Reading a minibinder's interface with AhpF

The binder covers a patch of the bacterial protein AhpF where strands, a helix and nearby loops meet, a surface that mixes hydrophobic side chains with charged ones and exposed backbone. All structures and binding effects described here come from computation, and none has been measured.

The target sequence is: MIQIDVPGFGELRLSHLVMDYNGTMACDGRLIDGVEALVRKVAQDLEVHVVTADTFGRVAQAVEGLPVSLHILGRKAQDLAKKEYVTTLGTSAVVSMGNGRNDGPMLKASRLGIALVQDEGASVTTLVSADIVCKEISHALALLLNPERLVATLRT

The starting binder, 65 residues long, meets it with two helices: NKLEEEIAMLKRLLKYLEKNLKYYKEEGKSDPDAREDYKYFKQDYKKTKKRLKKVQEKLKAAQAQ

Modelled complex:
């Protein structure tokens, strides 16, 4: 659990990290270098979930041996499916990460939404739905490992 | 309590998975992609049900001390 008070934003009591795979953890279907080590560190404090509508076997192979729960979303209405998943976990305990247009509802519903602007790009509607924007997945994961950065970024 | 919060979350997750199992079982009668999706939801359902049982046993043991 990550527990920290952010003046003007409120108390964070995070138990879950939910990430999209493509464009968030991966570029061109391949896991981004360095994500494995950071995910292992984050998984000591948070339950890590990877959500995808992509082919389960391909994503399962890519995250094999990582301390993550892989969840297949149905191939229809992915934006609503991602939102429903974080709501099922309990939105007040969720930090989520994404880049695509269908990540926007999930980021907005989550206690903390982090949008990533990496080589695959990011949807502007998703950026507007987020609380924080990062240029690299490594920086986003590092916010969770160094919660004082969350305070500095979000405080009023 | 952390164990009680996890039990509540897992119960919600089982209901979510049951809803998706019903949907994709019906869609799978005419859509091979939906049949594949059903298999993955069924795996998640079984895994989640086992996890719920384990957490309930942990809570019961902690309350008996």
């Amino acid at each position: 659990m990550i527990q920290i008070d952010v003046p003007g934003f409120g108390e964070l009591r995070l138990s879950h990290l939910v990430m999209d795979y493509n464009g968030t953890m991966a570029c061109d279907g391949r896991l981004i270098d360095g994500v494995e080590a950071l995910v292992r560190k984050v998984a000591q404090d948070l339950e890590v979930h990877v959500v995808t509508a992509d082919t389960f076997g391909r994503v399962a192979q890519a995250v094999e041996g990582l301390p993550v729960s892989l969840h297949i979303l149905g191939r229809k209405a992915q934006d609503l499916a991602k939102k429903e998943y974080v709501t099922t976990l309990g939105t007040s305990a969720v930090v989520s990460m994404g880049n695509g247009r269908n990540d926007g509802p999930m980021l907005k519903a989550s206690r903390l939404g982090i949008a990533l602007v990496q080589d695959e790009g990011a949807s502007v509607t998703t950026l507007v739905s987020a609380d924080i924007v990062c240029k690299e997945i490594s920086h986003a994961l590092a916010l969770l490992l160094n919660p004082e950065r969350l305070v500095a970024t979000l405080r009023t | 309590n952390k164990l009680e919060e996890e039990i509540a979350m897992l119960k919600r997750l089982l209901k979510y998975l049951e809803k998706n199992l019903k949907y994709y079982k019906e869609e799978g009668k005419s859509d091979p992609d939906a049949r594949e999706d059903y298999k993955y939801f069924k795996q998640d359902y079984k895994k989640t049900k086992k996890r719920l049982k384990k957490v309930q046993e942990k809570l019961k043991a902690a309350q008996a001390q």

Each mutant is made from the best design so far, called the parent, and is compared with it. Substitutions are always in the binder.

Would the D44M mutant be predicted to bind less well than the parent? Yes, far less well. D44, in the binder's second helix, hydrogen bonds to H71 on a target strand. Methionine is longer, mostly nonpolar and a poor substitute in such a bond. The mutant has no reliable modelled pose, so blaming the lost bond is an inference.

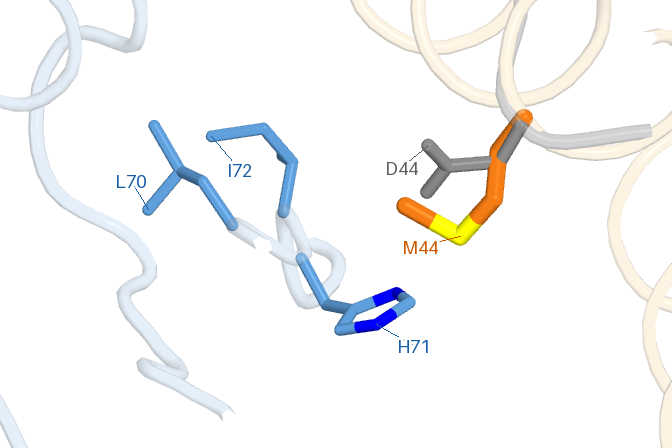
D44M laid onto the parent's pose near target L70, H71 and I72, with the old side chain gray, the new one orange and target residues blue. Dashes in these pictures mark polar contacts in a single prediction; the text goes by what most predictions agree on, which may be fewer bonds.

Does Y40M hurt predicted binding? Yes, severely. Y40, one turn away on the same helix, rests against the target's F56 and I72. Methionine keeps some hydrophobic character but gives up the flat ring and its hydroxyl, which this site may need. The mutant cannot be placed on the target with confidence.

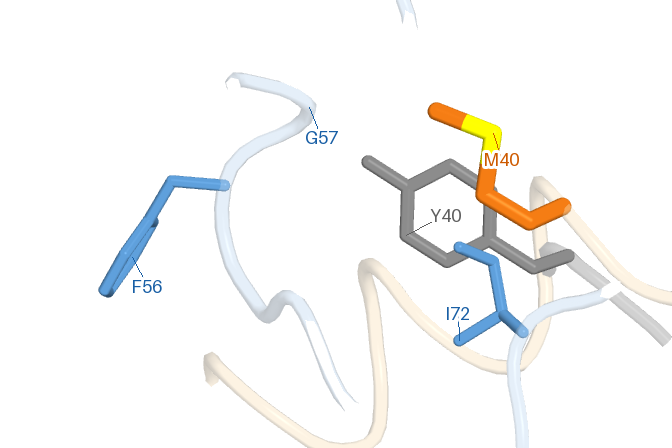
Y40M beside target F56, G57 and I72.

Is binding predicted to improve with Y40M and K50A together? No, it is far worse, again without a trustworthy pose. The binder's K50 has no consistent contact with the target, and trimming it to alanine does not make up for replacing the tyrosine.

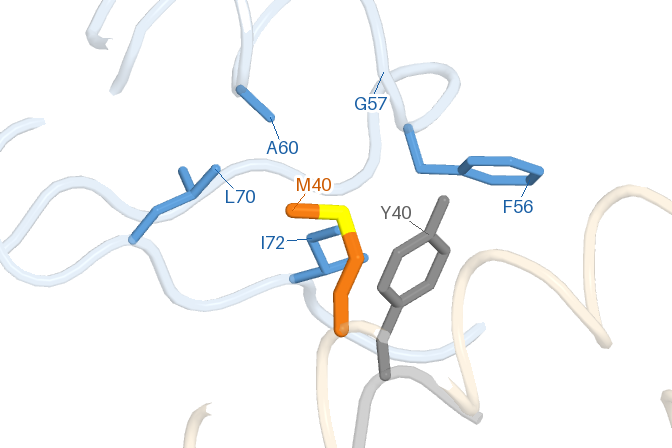
Y40M with target F56, G57, A60, L70 and I72.

Would the M9I mutant be expected to bind less well than the parent? Yes, less well. M9, in the first helix, lies against L89 on the target's helix, whereas the shorter, branched isoleucine only grazes L89 and H16. The binder's L13 gains contact with target Y85 and L89, and its F41 with G74, but these do not compensate. Position 9 seems to need reach.

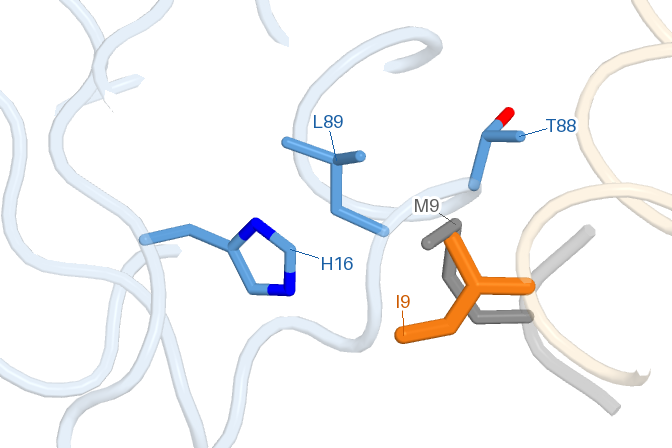
M9I near target H16, T88 and L89.

Do Y16M and K19R together hurt predicted binding? Yes, they do. In the first helix, M16 still sits against the target's E84 and Y85, and R19 keeps the salt bridge to E84. The binder's L13 gains contact with Y85, while its D33 stops packing against R75. Losing a broad aromatic face may matter, but the contacts give no clear reason, and neither substitution is tested alone.

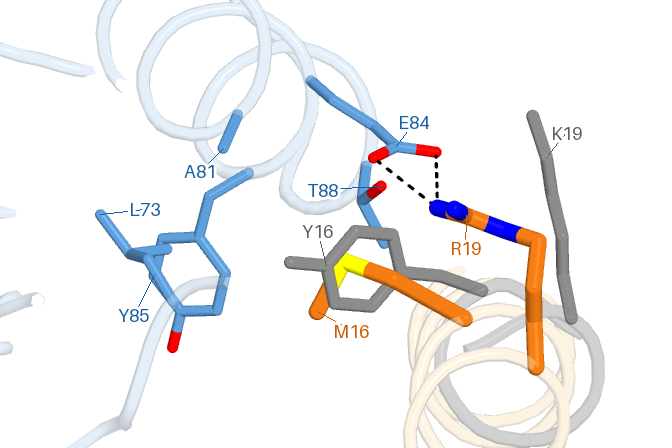
Y16M and K19R among target L73, A81, E84, Y85 and T88.

Is the binder predicted to bind better with Y40F? No, worse. Phenylalanine meets the target's F56 and I72 just as tyrosine does, so the contacts do not explain the decline. The only chemical difference is the hydroxyl, which presumably contributes something. The milder penalty than with methionine suggests that the ring counts too.

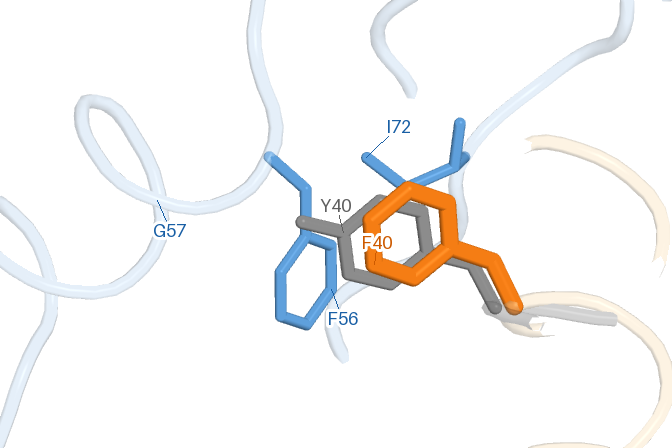
Y40F beside target F56, G57 and I72.

Would the M9W mutant be predicted to bind less well than the parent? No, it would bind far better. Tryptophan keeps the contact with the target's L89 and extends across H16, E47 and H49 on the strands. Its broad ring probably covers surface that methionine and isoleucine leave open. The binder's Y16 now reaches target H71, and L13 trades T88 for Y85. The gain comes even though the binder's E6 ends up near the similarly charged E47. This mutant becomes the parent.

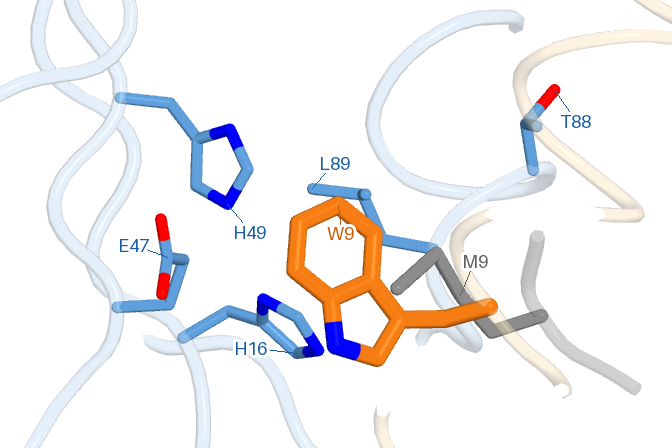
M9W among target H16, E47, H49, T88 and L89.

Does D44G hurt predicted binding? Yes, badly, and no dependable pose emerges. Glycine removes the side chain that bonds to the target's H71, and it also tends to destabilize helices. With both a larger and a smaller replacement faring poorly, the shared loss of the hydrogen bond is the simplest explanation.

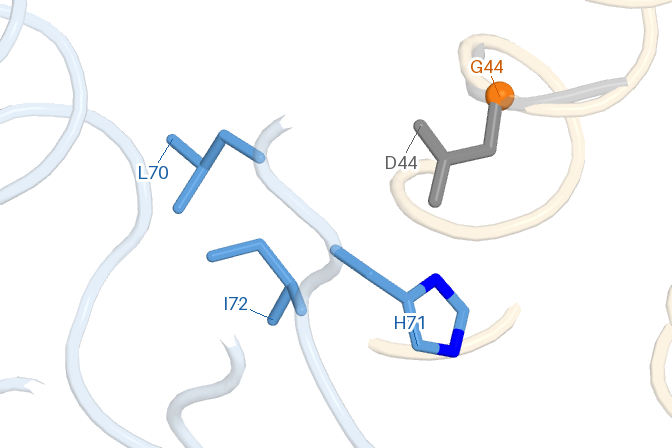
D44G laid onto the parent's pose near target L70, H71 and I72.

Is binding expected to improve with E5K and L13H? No, it is far worse, and the mutant's position on the target is uncertain. Both lie in the first helix, where E5 only brushes the target's M1 and L13 packs against its Y85. A polar histidine in a hydrophobic contact is a plausible cause, but the charge reversal at position 5 cannot be excluded.

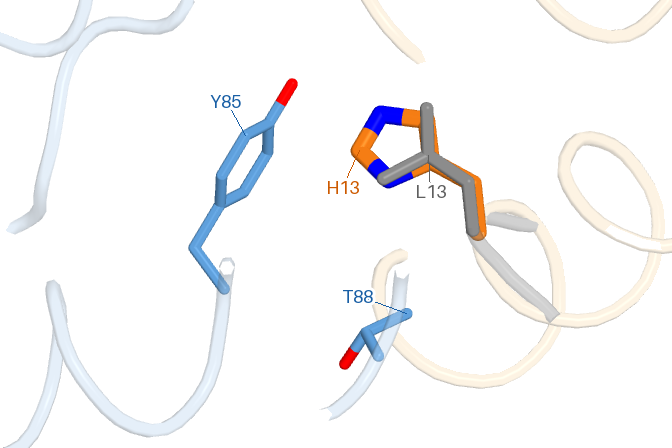
L13H laid onto the parent's pose near target Y85 and T88.

Would the mutant with L13M and F41Y be predicted to bind less well than the parent? No, it would bind better. Where leucine meets the target's Y85, the flexible methionine spreads over Y85, T88 and L89. In the second helix, Y41 retains phenylalanine's contacts with target H71 and G74, adds L73, and hydrogen bonds to the backbone of G74. The binder's Y23 also settles against target K76. Either substitution could account for the gain, and both are carried into the new parent.

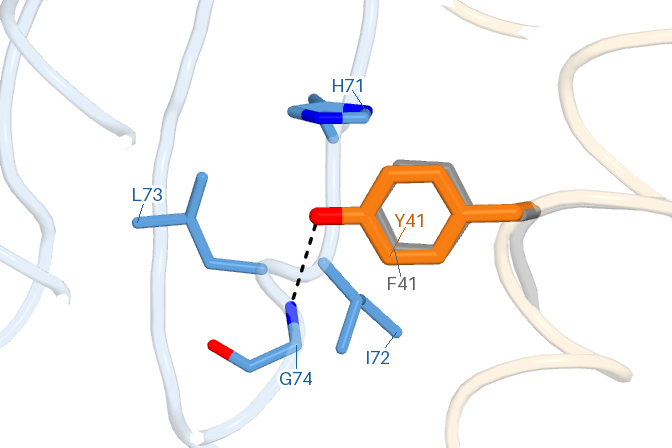
F41Y beside target H71, I72, L73 and G74.

Does L17H hurt predicted binding? Yes, greatly. Leucine and histidine at this first-helix position both make only glancing contact with the target's H71, so the interface contacts offer no explanation. Leucine may help hold the binder's helices together, a job that suits a polar ring less well.

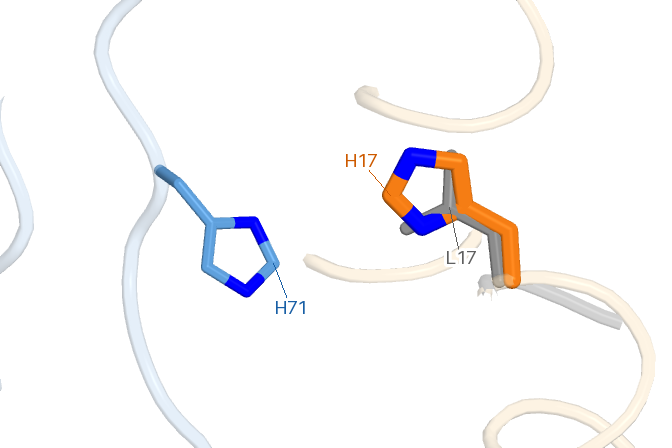
L17H near target H71.

Is the binder predicted to bind better with Y23F and Y40Q? No, worse. F23 keeps the contact with the target's K76, and the binder's E27 gains a salt bridge to that lysine. In this parent, however, Y40 packs against target T55 and I72 and hydrogen bonds to the T55 backbone. Glutamine lies against F56 and I72 without that bond. This fits the earlier preference for tyrosine at position 40, although Y23F may share the blame.

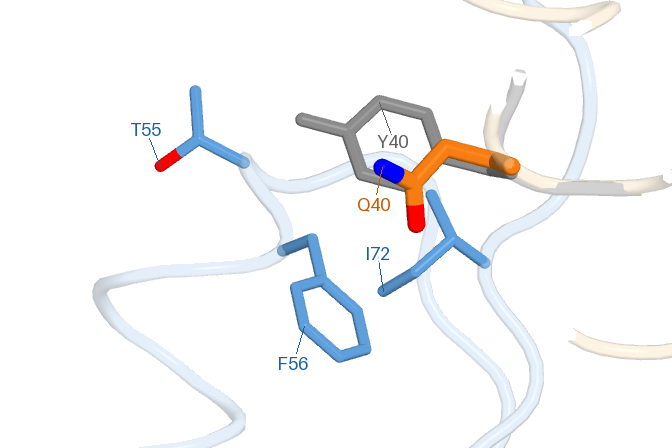
Y40Q beside target T55, F56 and I72.

Would the mutant with L17H and E36R be expected to bind less well than the parent? Yes, far less well. E36, in the second helix, forms a salt bridge with the target's R75, and arginine puts a positive charge beside it instead. The binder's D37 loses its packing on G74 and its bond to the R75 backbone, and Y23 leaves K76. Repulsion probably does harm, but L17H alone already causes a large drop.

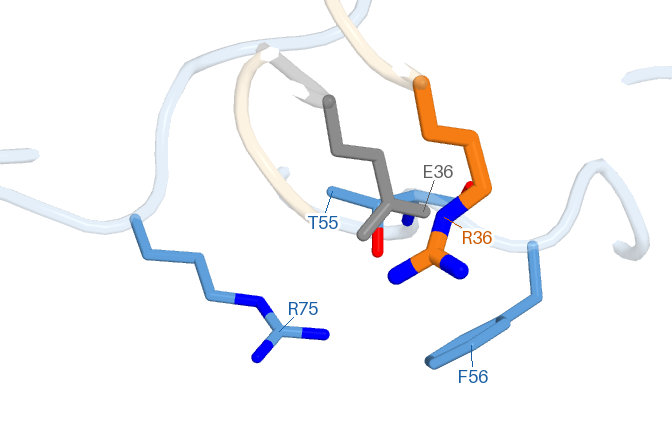
E36R near target T55, F56 and R75.

Do L17H and D33E together hurt predicted binding? Yes, heavily. D33, in the second helix, packs against the target's R75 and forms a salt bridge with it, while E33 hardly reaches it here. The binder also loses the bridge from E36 to R75 and the contact of Y23 with K76. With L17H present, the decline cannot be assigned to D33E.

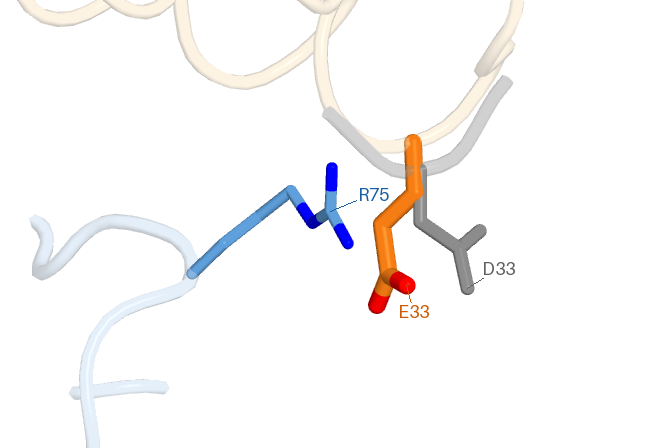
D33E near target R75, in the mutant that also carries L17H.

Is binding predicted to improve with D33E alone? No, it is about the same, and the parent keeps D33. Glutamate still packs against the target's R75, with a backbone hydrogen bond in place of the salt bridge. The position tolerates either acid, which points to L17H as the main problem in the previous mutant.

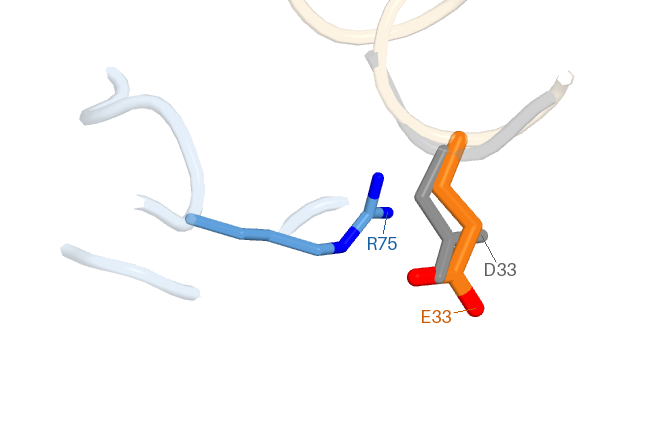
D33E near target R75.

Would the mutant with Y23R and Y41H be predicted to bind less well than the parent? Yes, less well. Y23 rests on the target's K76, whereas arginine, which shares lysine's charge, finds no stable partner. The smaller H41 keeps contact with target H71 but loses L73 and G74, including the backbone hydrogen bond. Both substitutions loosen the hold on the same loop, and their shares cannot be separated.

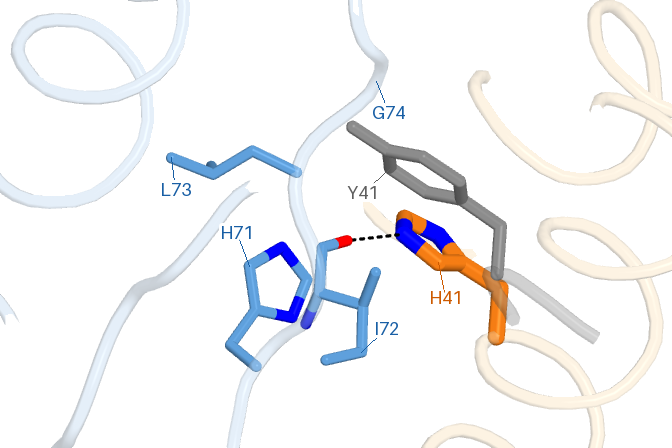
Y41H beside target H71, I72, L73 and G74.

Does R51V hurt predicted binding? Yes, by a wide margin. R51, in the second helix, forms a salt bridge with E47 on a target strand. Valine is short and uncharged and makes no lasting contact. The binder also shifts on the target, suggesting that the bridge helps fix its position.

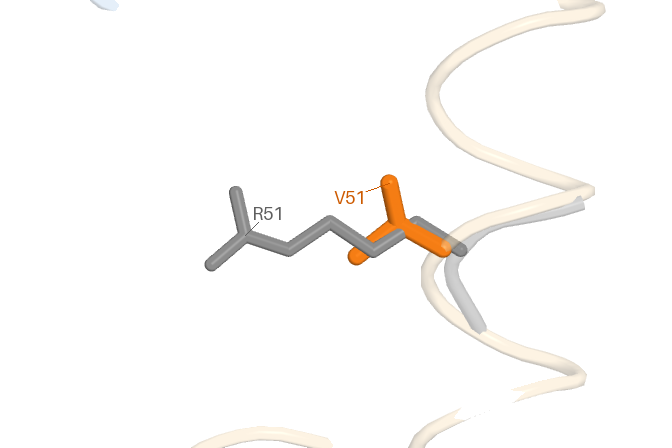
R51V with the parent laid onto the mutant's pose, where no target residue is close enough to be drawn.

The best design overall carries M9W, L13M and F41Y. Its modelled interface is confident, and it is predicted to bind far better than the starting binder.

Its sequence is: NKLEEEIAWLKRMLKYLEKNLKYYKEEGKSDPDAREDYKYYKQDYKKTKKRLKKVQEKLKAAQAQ

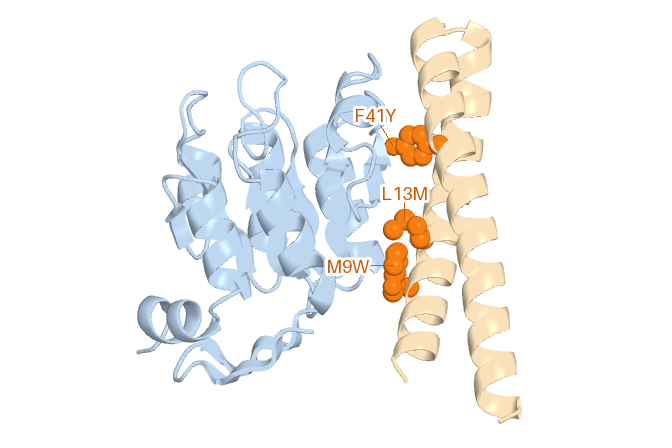
The final complex, with the target pale blue, the binder pale orange and side chains that differ from the start as orange spheres.

On the binder's first helix, the predictions favor a large aromatic side chain at position 9, with tryptophan spanning the target's H16, E47, H49 and L89. Along the target's helix, the best design places hydrophobic M13 against Y85, T88 and L89, with Y16 packing nearby and K19 pairing with E84. Leucine is favored over histidine at position 17 despite its slight contact with the target.

On the second helix, the predictions favor D44 as a hydrogen-bonding partner for the target's H71, and R51 as a positive partner for its E47. They also favor tyrosines at 40 and 41, whose rings pack against the target while their hydroxyls can bond to exposed backbone at T55 and G74, though the evidence for Y41 comes from paired substitutions. The acids at binder positions 33, 36 and 37 surround the target's R75, and either aspartate or glutamate serves at 33.

The predictions weigh against a short, branched side chain at 9, histidine at 17, and giving up Y40, D44 or R51. Less certainly, they discourage histidine at 13 or 41 and positive charges facing the target's R75 or K76.